The target is a Roadblock/LAMTOR2 domain-containing protein from Geobacteraceae.

Target sequence: MPFKRLLTSLVEAVPGASGAILADWEGEAVEQHTDGDAFEIKVAAAHWGILLTHFKGLHHKYETGPVQQSVITTDQQHVIVGAVGDDYALVMTMNRNALPLLALNKFRETAALLHKEIY

Starting minibinder sequence: DEELLEALRRLAEFAVEFGVLSVRMSFENGSIAVAVYKPEDEEAESEYADEFDVSELEEFGGLILAIAFRNPDGGSTFIYYSLDDDRYIEIDN

Computed backbone of the complex, before any changes:
């Protein structure tokens, strides 16, 4: 039940944030909060999941261990993707003027609270 | 290495399609930093761009994908892939 509140608090705590979604790795959303179109954040989360799959191929060669989170910068936005346990991912989007490394602290806090609620 | 080359190609193609400029991936025991260098500017729009020395790649054409693997033991591996040339160099430190 607190998932919506946690996602809303995350987005509100980060200047320039546009949305957040908690989803499983098959792409099924558990909950989301967005200032924009709900369908668009789901599509974005799926695209960033594909990107992480490409990096997993590289990580096997260099033995870096399991991925914890990623900060992705594109020509349109910054995106943070991170694991919540083994089964879920938290995705957060923000505009290019936001500071994603500053946002990462709030992201990690929210991911830990979500983990506690799920497990 | 044919598997590595294919993985780099797929990653570079994805980066072009979705406008990826940089990535930082954190692992329990290490990290990966990625910077994308555009052909016209040869500058990356990345806070990670200073991690890379691209002077050796002035002869490479097209988009350059620069990747740093930071291992937990302190070692680092750098990969520079050119999409147009479809080849890479690897530098261990």
């Amino acid at each position: 039940m607190p998932f919506k509140r946690l996602l809303t608090s995350l987005v509100e705590a980060v200047p320039g944030a546009s949305g957040a979604i908690l989803a499983d790795w098959e792409g099924e959303a558990v909950e989301q909060h967005t200032d924009g179109d709900a369908f668009e954040i789901k599509v974005a989360a799926a695209h960033w999941g594909i990107l992480l799959t490409h990096f997993k191929g590289l990580h096997h060669k260099y033995e870096t261990g399991p991925v914890q989170q990623s900060v992705i910068t594109t020509d349109q936005q910054h995106v943070i993707v991170g694991a919540v346990g083994d089964d879920y991912a938290l995705v957060m989007t923000m505009n290019r003027n936001a500071l994603p490394l500053l946002a990462l602290n709030k992201f990690r806090e929210t991911a830990a609270l979500l983990h506690k609620e799920i497990y | 290495d044919e598997e590595l080359l294919e993985a780099l190609r797929r990653l570079a193609e994805f980066a072009v399609e979705f406008g990826v400029l940089s990535v930082r991936m954190s692992f329990e025991n290490g990290s990966i930093a990625v910077a994308v260098y555009k052909p016209e500017d040869e500058e990356a729009e990345s806070e990670y761009a200073d991690e890379f020395d691209v002077s050796e790649l002035e002869e490479f054409g097209g988009l350059i994908l620069a990747i740093a693997f930071r291992n937990p033991d302190g070692g680092s591996t750098f990969i520079y892939y050119s999409l147009d040339d479809d080849r890479y160099i690897e530098i261990d430190n």

All structures and binding outcomes described here are computed, and none comes from experiment.

Trial 1 makes the binder swaps L8I and F14H, and predicted binding is essentially unchanged. Both lie in the first helix. Ile8 keeps the leucine's contact with target Leu58, while His14 covers target His47, Ile50, Leu51 and His54 as phenylalanine did, but misses Trp48. A smaller, more polar ring appears tolerable here. The starting design remains the parent sequence, the best design so far.

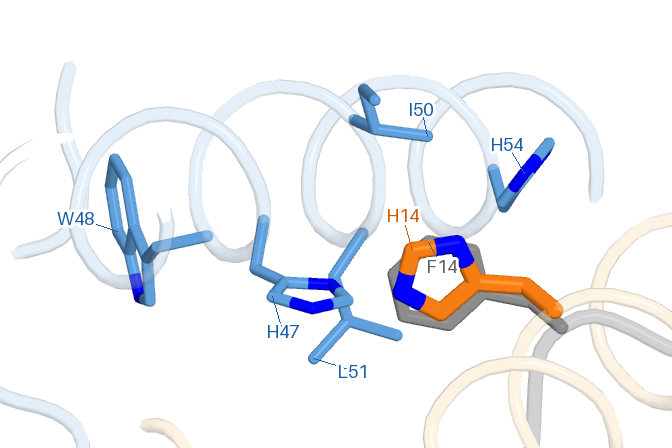
F14H beside target His47, Trp48, Ile50, Leu51 and His54, with the old side chain gray, the new one orange and target residues blue. These views use one predicted model apiece and draw its polar contacts as dashes; some don't hold up in repeat predictions, and the text doesn't count them.

Trial 2 introduces G19N and M25Q, which are predicted to improve binding. In the loop before the binder's first strand, Asn19 keeps the backbone hydrogen bond to target Asp75 and adds a side-chain one. On the strand, Gln25 gives up methionine's contact with target Leu52, still touches Phe55 and Val67, and hydrogen-bonds to His59 and Ser70. An amide may suit this partly polar site, although either swap could supply the gain. Both enter the parent sequence.

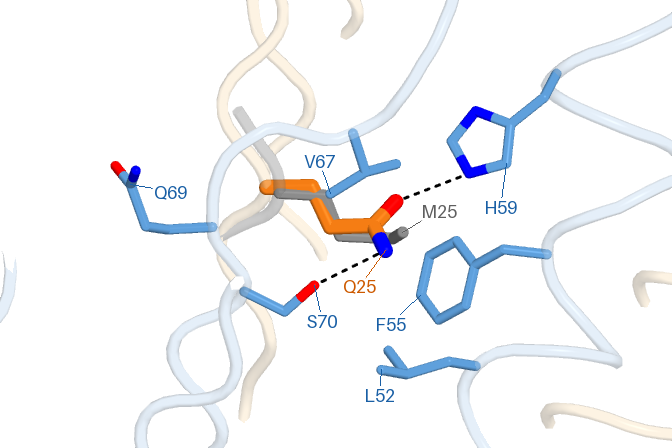
M25Q among target Leu52, Phe55, His59, Val67 and Ser70.

In trial 3, V23M and Q25Y give a design that scores below the parent sequence. Met23, on the first strand, keeps target Ile72 but trades Phe55 for Leu51. Tyr25 also reaches target Leu51, yet lacks glutamine's hydrogen bonds to His59 and Ser70. Lost polar pairing or crowding by the larger side chains could be responsible, and neither swap is kept.

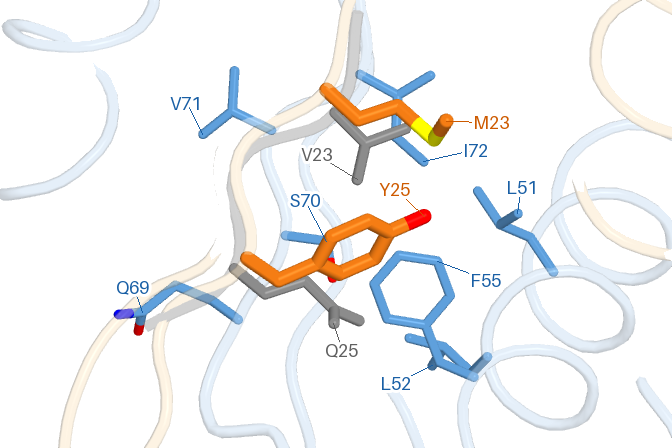
Q25Y and V23M with target Leu51, Phe55, Ser70 and Ile72.

Trial 4 pairs R24E with E47L, and the predicted effect is neutral. Binder position 24 bonds to target Val71 through its backbone, which either charge allows. In a binder loop, Glu47 only grazes target His78, and Leu47 finds no lasting partner. The binder shifts, its first helix gaining contacts with target Phe55 and Trp48 while losing those with Lys61. The parent sequence stands.

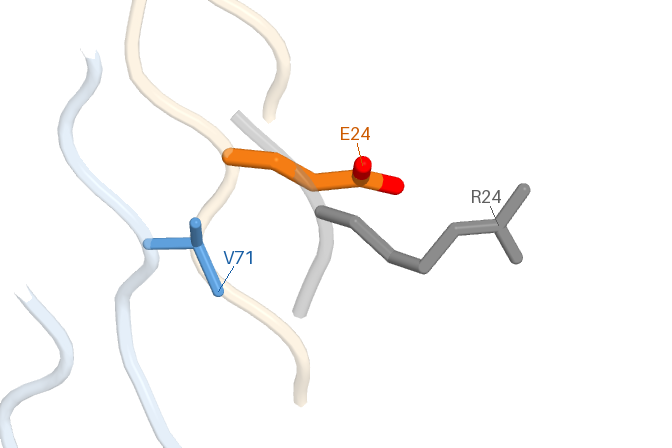
R24E next to target Val71.

Trial 5 tests F14M and E28H, and the design scores level with the parent sequence. Binder Met14 retains the phenylalanine's contacts except target Trp48, which binder Phe18 now touches, so an aromatic ring seems dispensable at position 14. Loop residue 28 only brushes target Pro66 and Gln68, whether glutamate or histidine. The swaps are not retained.

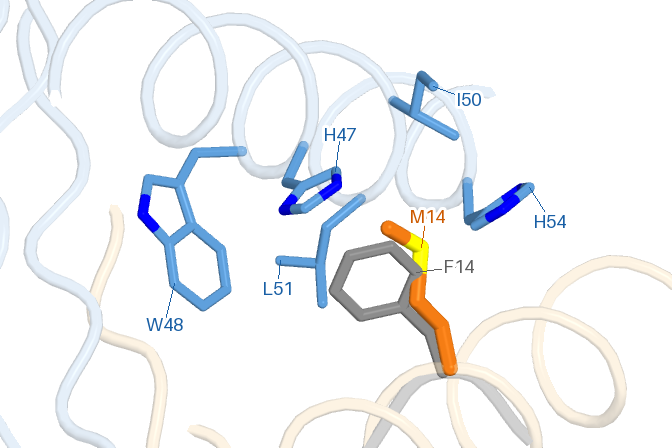
F14M facing target His47, Trp48, Ile50, Leu51 and His54.

With F14L and R24E, the design in trial 6 is predicted to bind more tightly. Leu14 touches only Leu51 and His54 of the target, but binder Phe18 gains Trp48 and binder Val20 gains Ile72. Glu24 preserves the backbone bond to target Val71, while binder Asn19 loses its side-chain bond to Asp75. The smaller leucine may let its neighbours settle closer, though neither swap is tested alone. Both join the parent sequence.

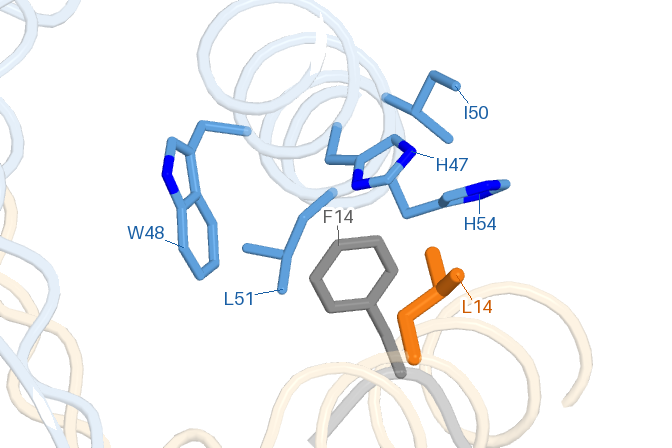
F14L with target His47, Trp48, Ile50, Leu51 and His54.

Trial 7 applies S26E and F27M at the end of the first strand, leaving predicted binding about the same. Glu26 maintains serine's backbone bonds to target Gln68 and Gln69. Met27 holds target Thr64 and Val67 but lets go of His59 and Pro66, so a flexible hydrophobic chain seems an adequate substitute for the ring. The parent sequence is unchanged.

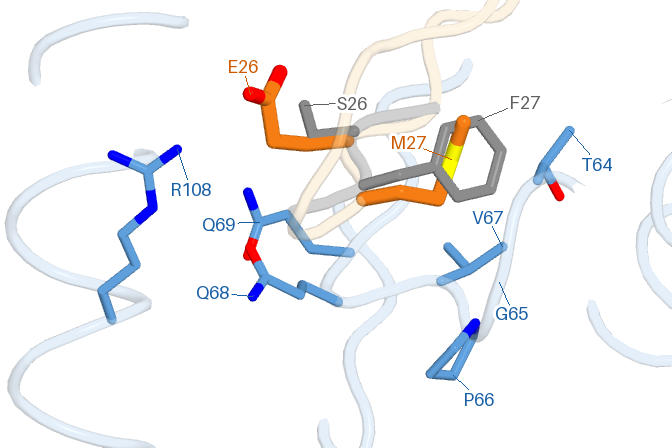
F27M and S26E along target Thr64, Pro66, Val67, Gln68 and Gln69.

Trial 8 combines F18N with S26E, and the predicted effect is strongly negative. At the end of the first helix, Phe18 lay against target His47, Trp48 and Leu51, whereas Asn18 reaches only Trp48. Glu26 adds a hydrogen bond to target Gln69 and a salt bridge to Arg108, but binder Gln25 loses its bond to His59. Since S26E was tolerated in trial 7, removing the ring from a largely hydrophobic patch is the likelier cause. The pair is discarded.

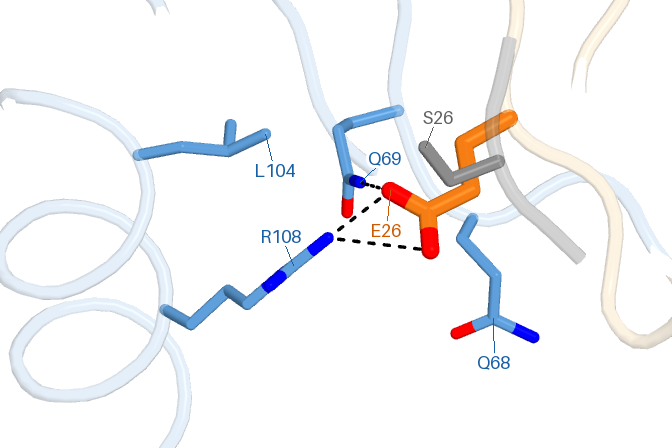
S26E near target Gln68, Gln69, Leu104 and Arg108.

In trial 9, E24R and Q25M restore starting residues and are predicted to impair binding. Arg24 keeps the backbone bond to target Val71 and adds one to Ser70. Met25 regains target Leu52 but cannot reproduce the amide's bonds to His59 and Ser70, and binder Val23 loses Phe55. This fits a preference for glutamine at position 25, without excluding a role for position 24. The parent sequence stays.

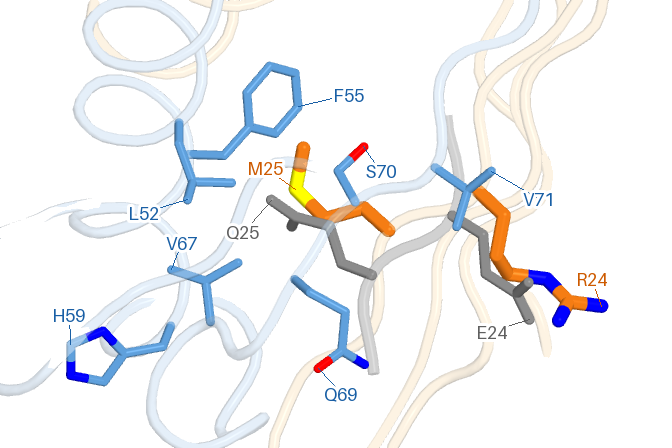
Q25M and E24R beside target Leu52, Phe55, His59, Ser70 and Val71.

Trial 10 makes L21E and S26L on the first strand, and the design scores far below the parent sequence. Glu21 forms a salt bridge with target Arg96 but loses leucine's packing on Asp75. Leu26 gains target Leu104, and both positions keep their backbone bonds. These contacts do not readily explain so large a drop, although a carboxylate near target Asp75 could be unfavorable. Neither swap is adopted.

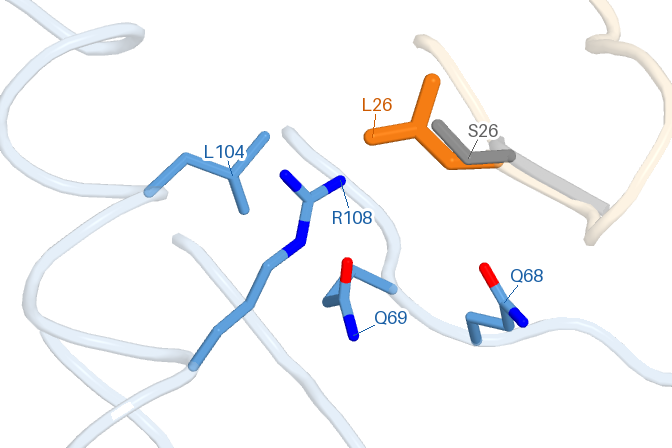
S26L with target Gln68, Gln69, Leu104 and Arg108.

Trial 11 reverses trial 2 with N19G and Q25M, and the design is predicted to bind more weakly. Binder Gly19 keeps the backbone bond to target Asp75 but has no side chain to rest against it. Met25 touches only target Phe55, losing Val67 and the bonds to His59 and Ser70. The result again points toward glutamine's polar contacts, though Asn19 may also contribute. Both amides stay in the parent sequence.

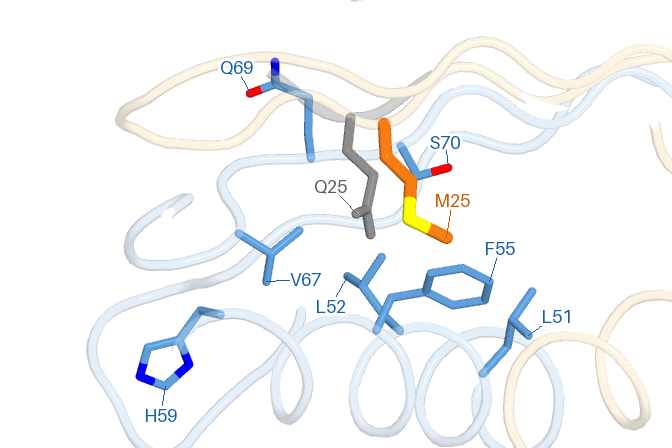
Q25M amid target Phe55, His59, Val67 and Ser70.

Trial 12 places F69M in the binder's third strand and I79Y in its fourth, with a negative predicted effect. Phe69 and Ile79 both pressed against target Tyr62, with Phe69 also covering Leu58. Met69 keeps only Tyr62, and Tyr79 makes no stable contact. The binder moves and its Leu11 leaves target His54 and Phe55, suggesting that the original pair helps seat it against the target helix. The swaps are dropped.

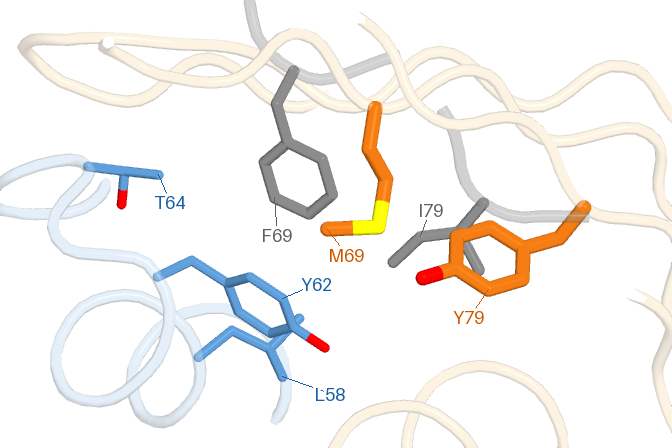
F69M and I79Y opposite target Leu58, Tyr62 and Thr64.

The swaps in trial 13, F27R and F69M, are predicted to impair binding. Binder Arg27 hydrogen-bonds to target Thr64 and the Gly65 backbone but gives up Pro66. Met69 holds neither target Leu58 nor Tyr62, and the binder shifts, breaking the salt bridge from its Asp1 to target Lys61. The new polar bonds apparently cannot offset the lost packing, so the parent sequence is retained.

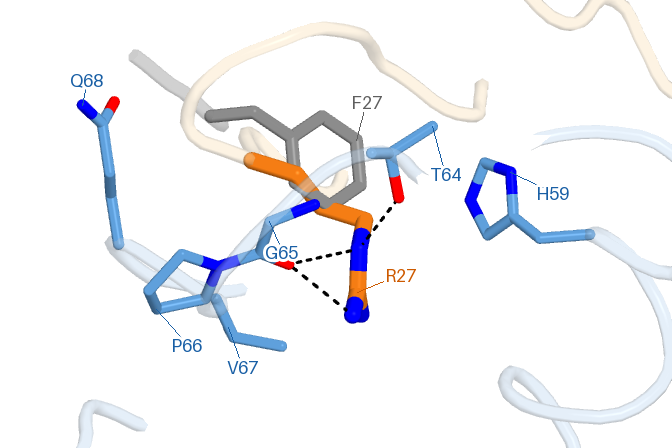
F27R against target His59, Thr64, Gly65, Pro66 and Val67.

Trial 14 brings in F27W and I79Y, and the result scores below the parent sequence. Despite its size, binder Trp27 covers only His59 and Thr64 of the target, missing Pro66 and Val67. Tyr79 touches target Leu58 instead of Tyr62, and binder Glu90 loses its hydrogen bond to Tyr62. Either larger ring may fit poorly, and both are set aside.

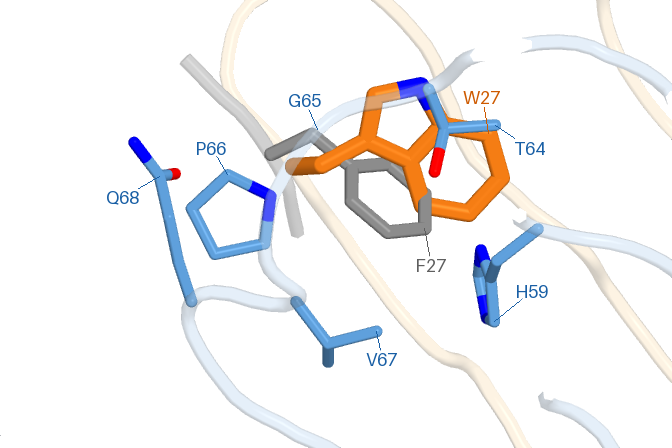
F27W with target His59, Thr64, Pro66 and Val67.

For V23A and E24M in trial 15, the predicted effect is negative. Binder Ala23 keeps target Ile72 and touches Trp48, but loses valine's contact with Phe55. Met24 retains the backbone bond to target Val71. The binder repositions, and its first helix loses contacts with target Lys61. Alanine may underfill the space beside Phe55, though the loss of Glu24 could also matter. The parent sequence is kept.

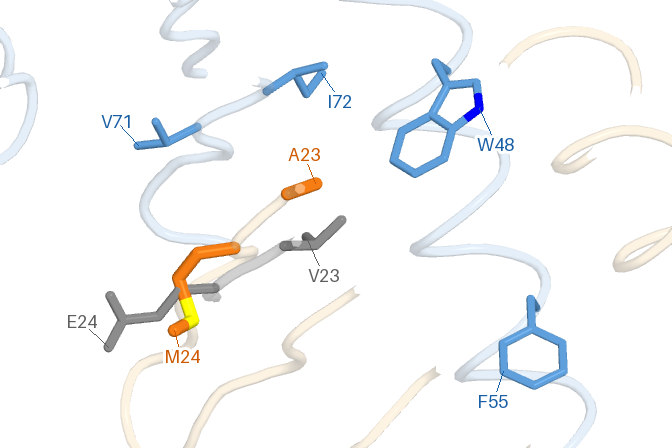
V23A and E24M beside target Trp48, Phe55, Val71 and Ile72.

Trial 16 introduces A7L and E28Y, yielding a design predicted to bind more weakly. Both replace binder residues that scarcely reached the target. Leu7, in the first helix, now meets target His54, Phe55 and Leu58, while loop residue Tyr28 lies on Gly65 and Pro66 and forms a backbone bond with the latter. However, binder Leu11 loses target His54 and Phe55, so the added bulk may displace existing packing. Neither swap is carried forward.

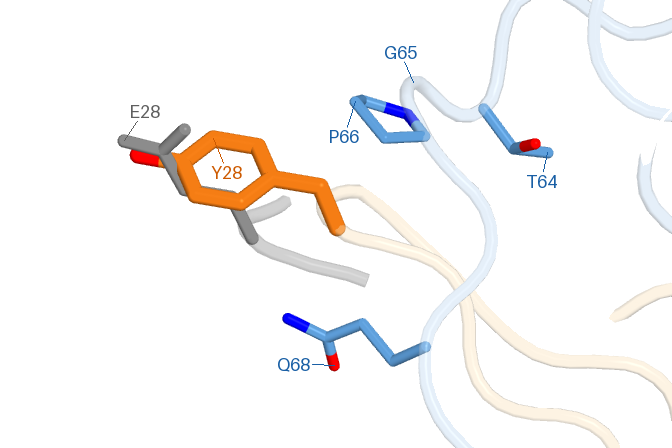
E28Y near target Thr64, Gly65, Pro66 and Gln68.

In trial 17, E24S and I32N are predicted to impair binding. Binder Ser24 preserves the backbone bond to target Val71. On the second strand, Ile32 only skimmed target His59 and Thr64, and Asn32 has no consistent contact. The swapped residues' own contacts explain little, though binder Leu4 loses target Leu58 and binder Phe27 loses Pro66. The parent sequence is left as it was.

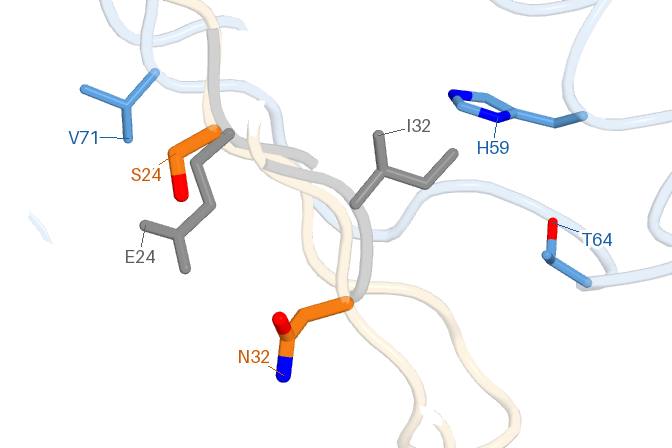
E24S and I32N with target His59, Thr64 and Val71.

The best design overall comes from trial 6 and carries F14L, G19N, R24E and M25Q. It scores above the starting design, and its interface is predicted with confidence.

Final sequence: DEELLEALRRLAELAVEFNVLSVEQSFENGSIAVAVYKPEDEEAESEYADEFDVSELEEFGGLILAIAFRNPDGGSTFIYYSLDDDRYIEIDN

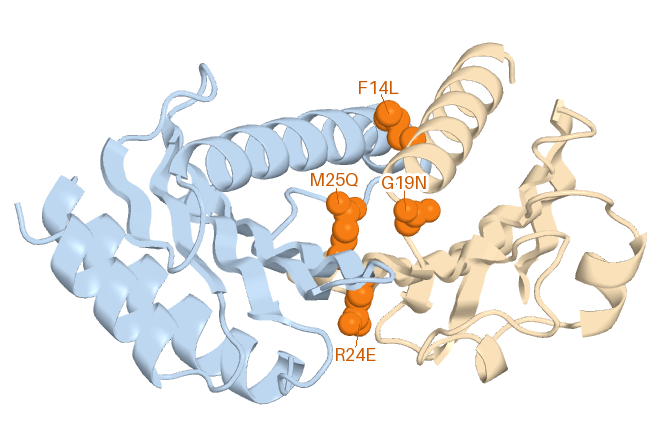
The final complex, with the target pale blue, the binder pale orange and side chains that differ from the start shown as orange spheres.

The predictions favor a binder that pairs its backbone with the target from Gln68 to Asp75, through binder positions 19 to 26, and covers the neighbouring target helix with hydrophobic side chains. Since swaps came in pairs, individual preferences are inferences. On the binder's first helix, they are Phe18 against target His47, Trp48 and Leu51, a leucine at 14, and Leu11 against His54 and Phe55. Along the strand, they are Leu21, a medium-sized Val23 at target Phe55 and Ile72, Gln25 bonding to His59 and Ser70, and phenylalanine or methionine at 27. Binder Asn19 and Glu24 each arrived with a predicted gain, though their separate roles are unresolved. Binder Phe69 and Ile79 cover target Tyr62, with Glu90 hydrogen-bonding to it.

The predictions most strongly disfavor the pairs containing Asn18 or Glu21, even though both create salt bridges. They also weigh against designs that replace Gln25 or Phe69, shrink or enlarge Val23, or add bulk at binder positions 7, 27 or 79. Extra contacts bring no predicted benefit in these trials when they come at the expense of the existing hydrophobic packing.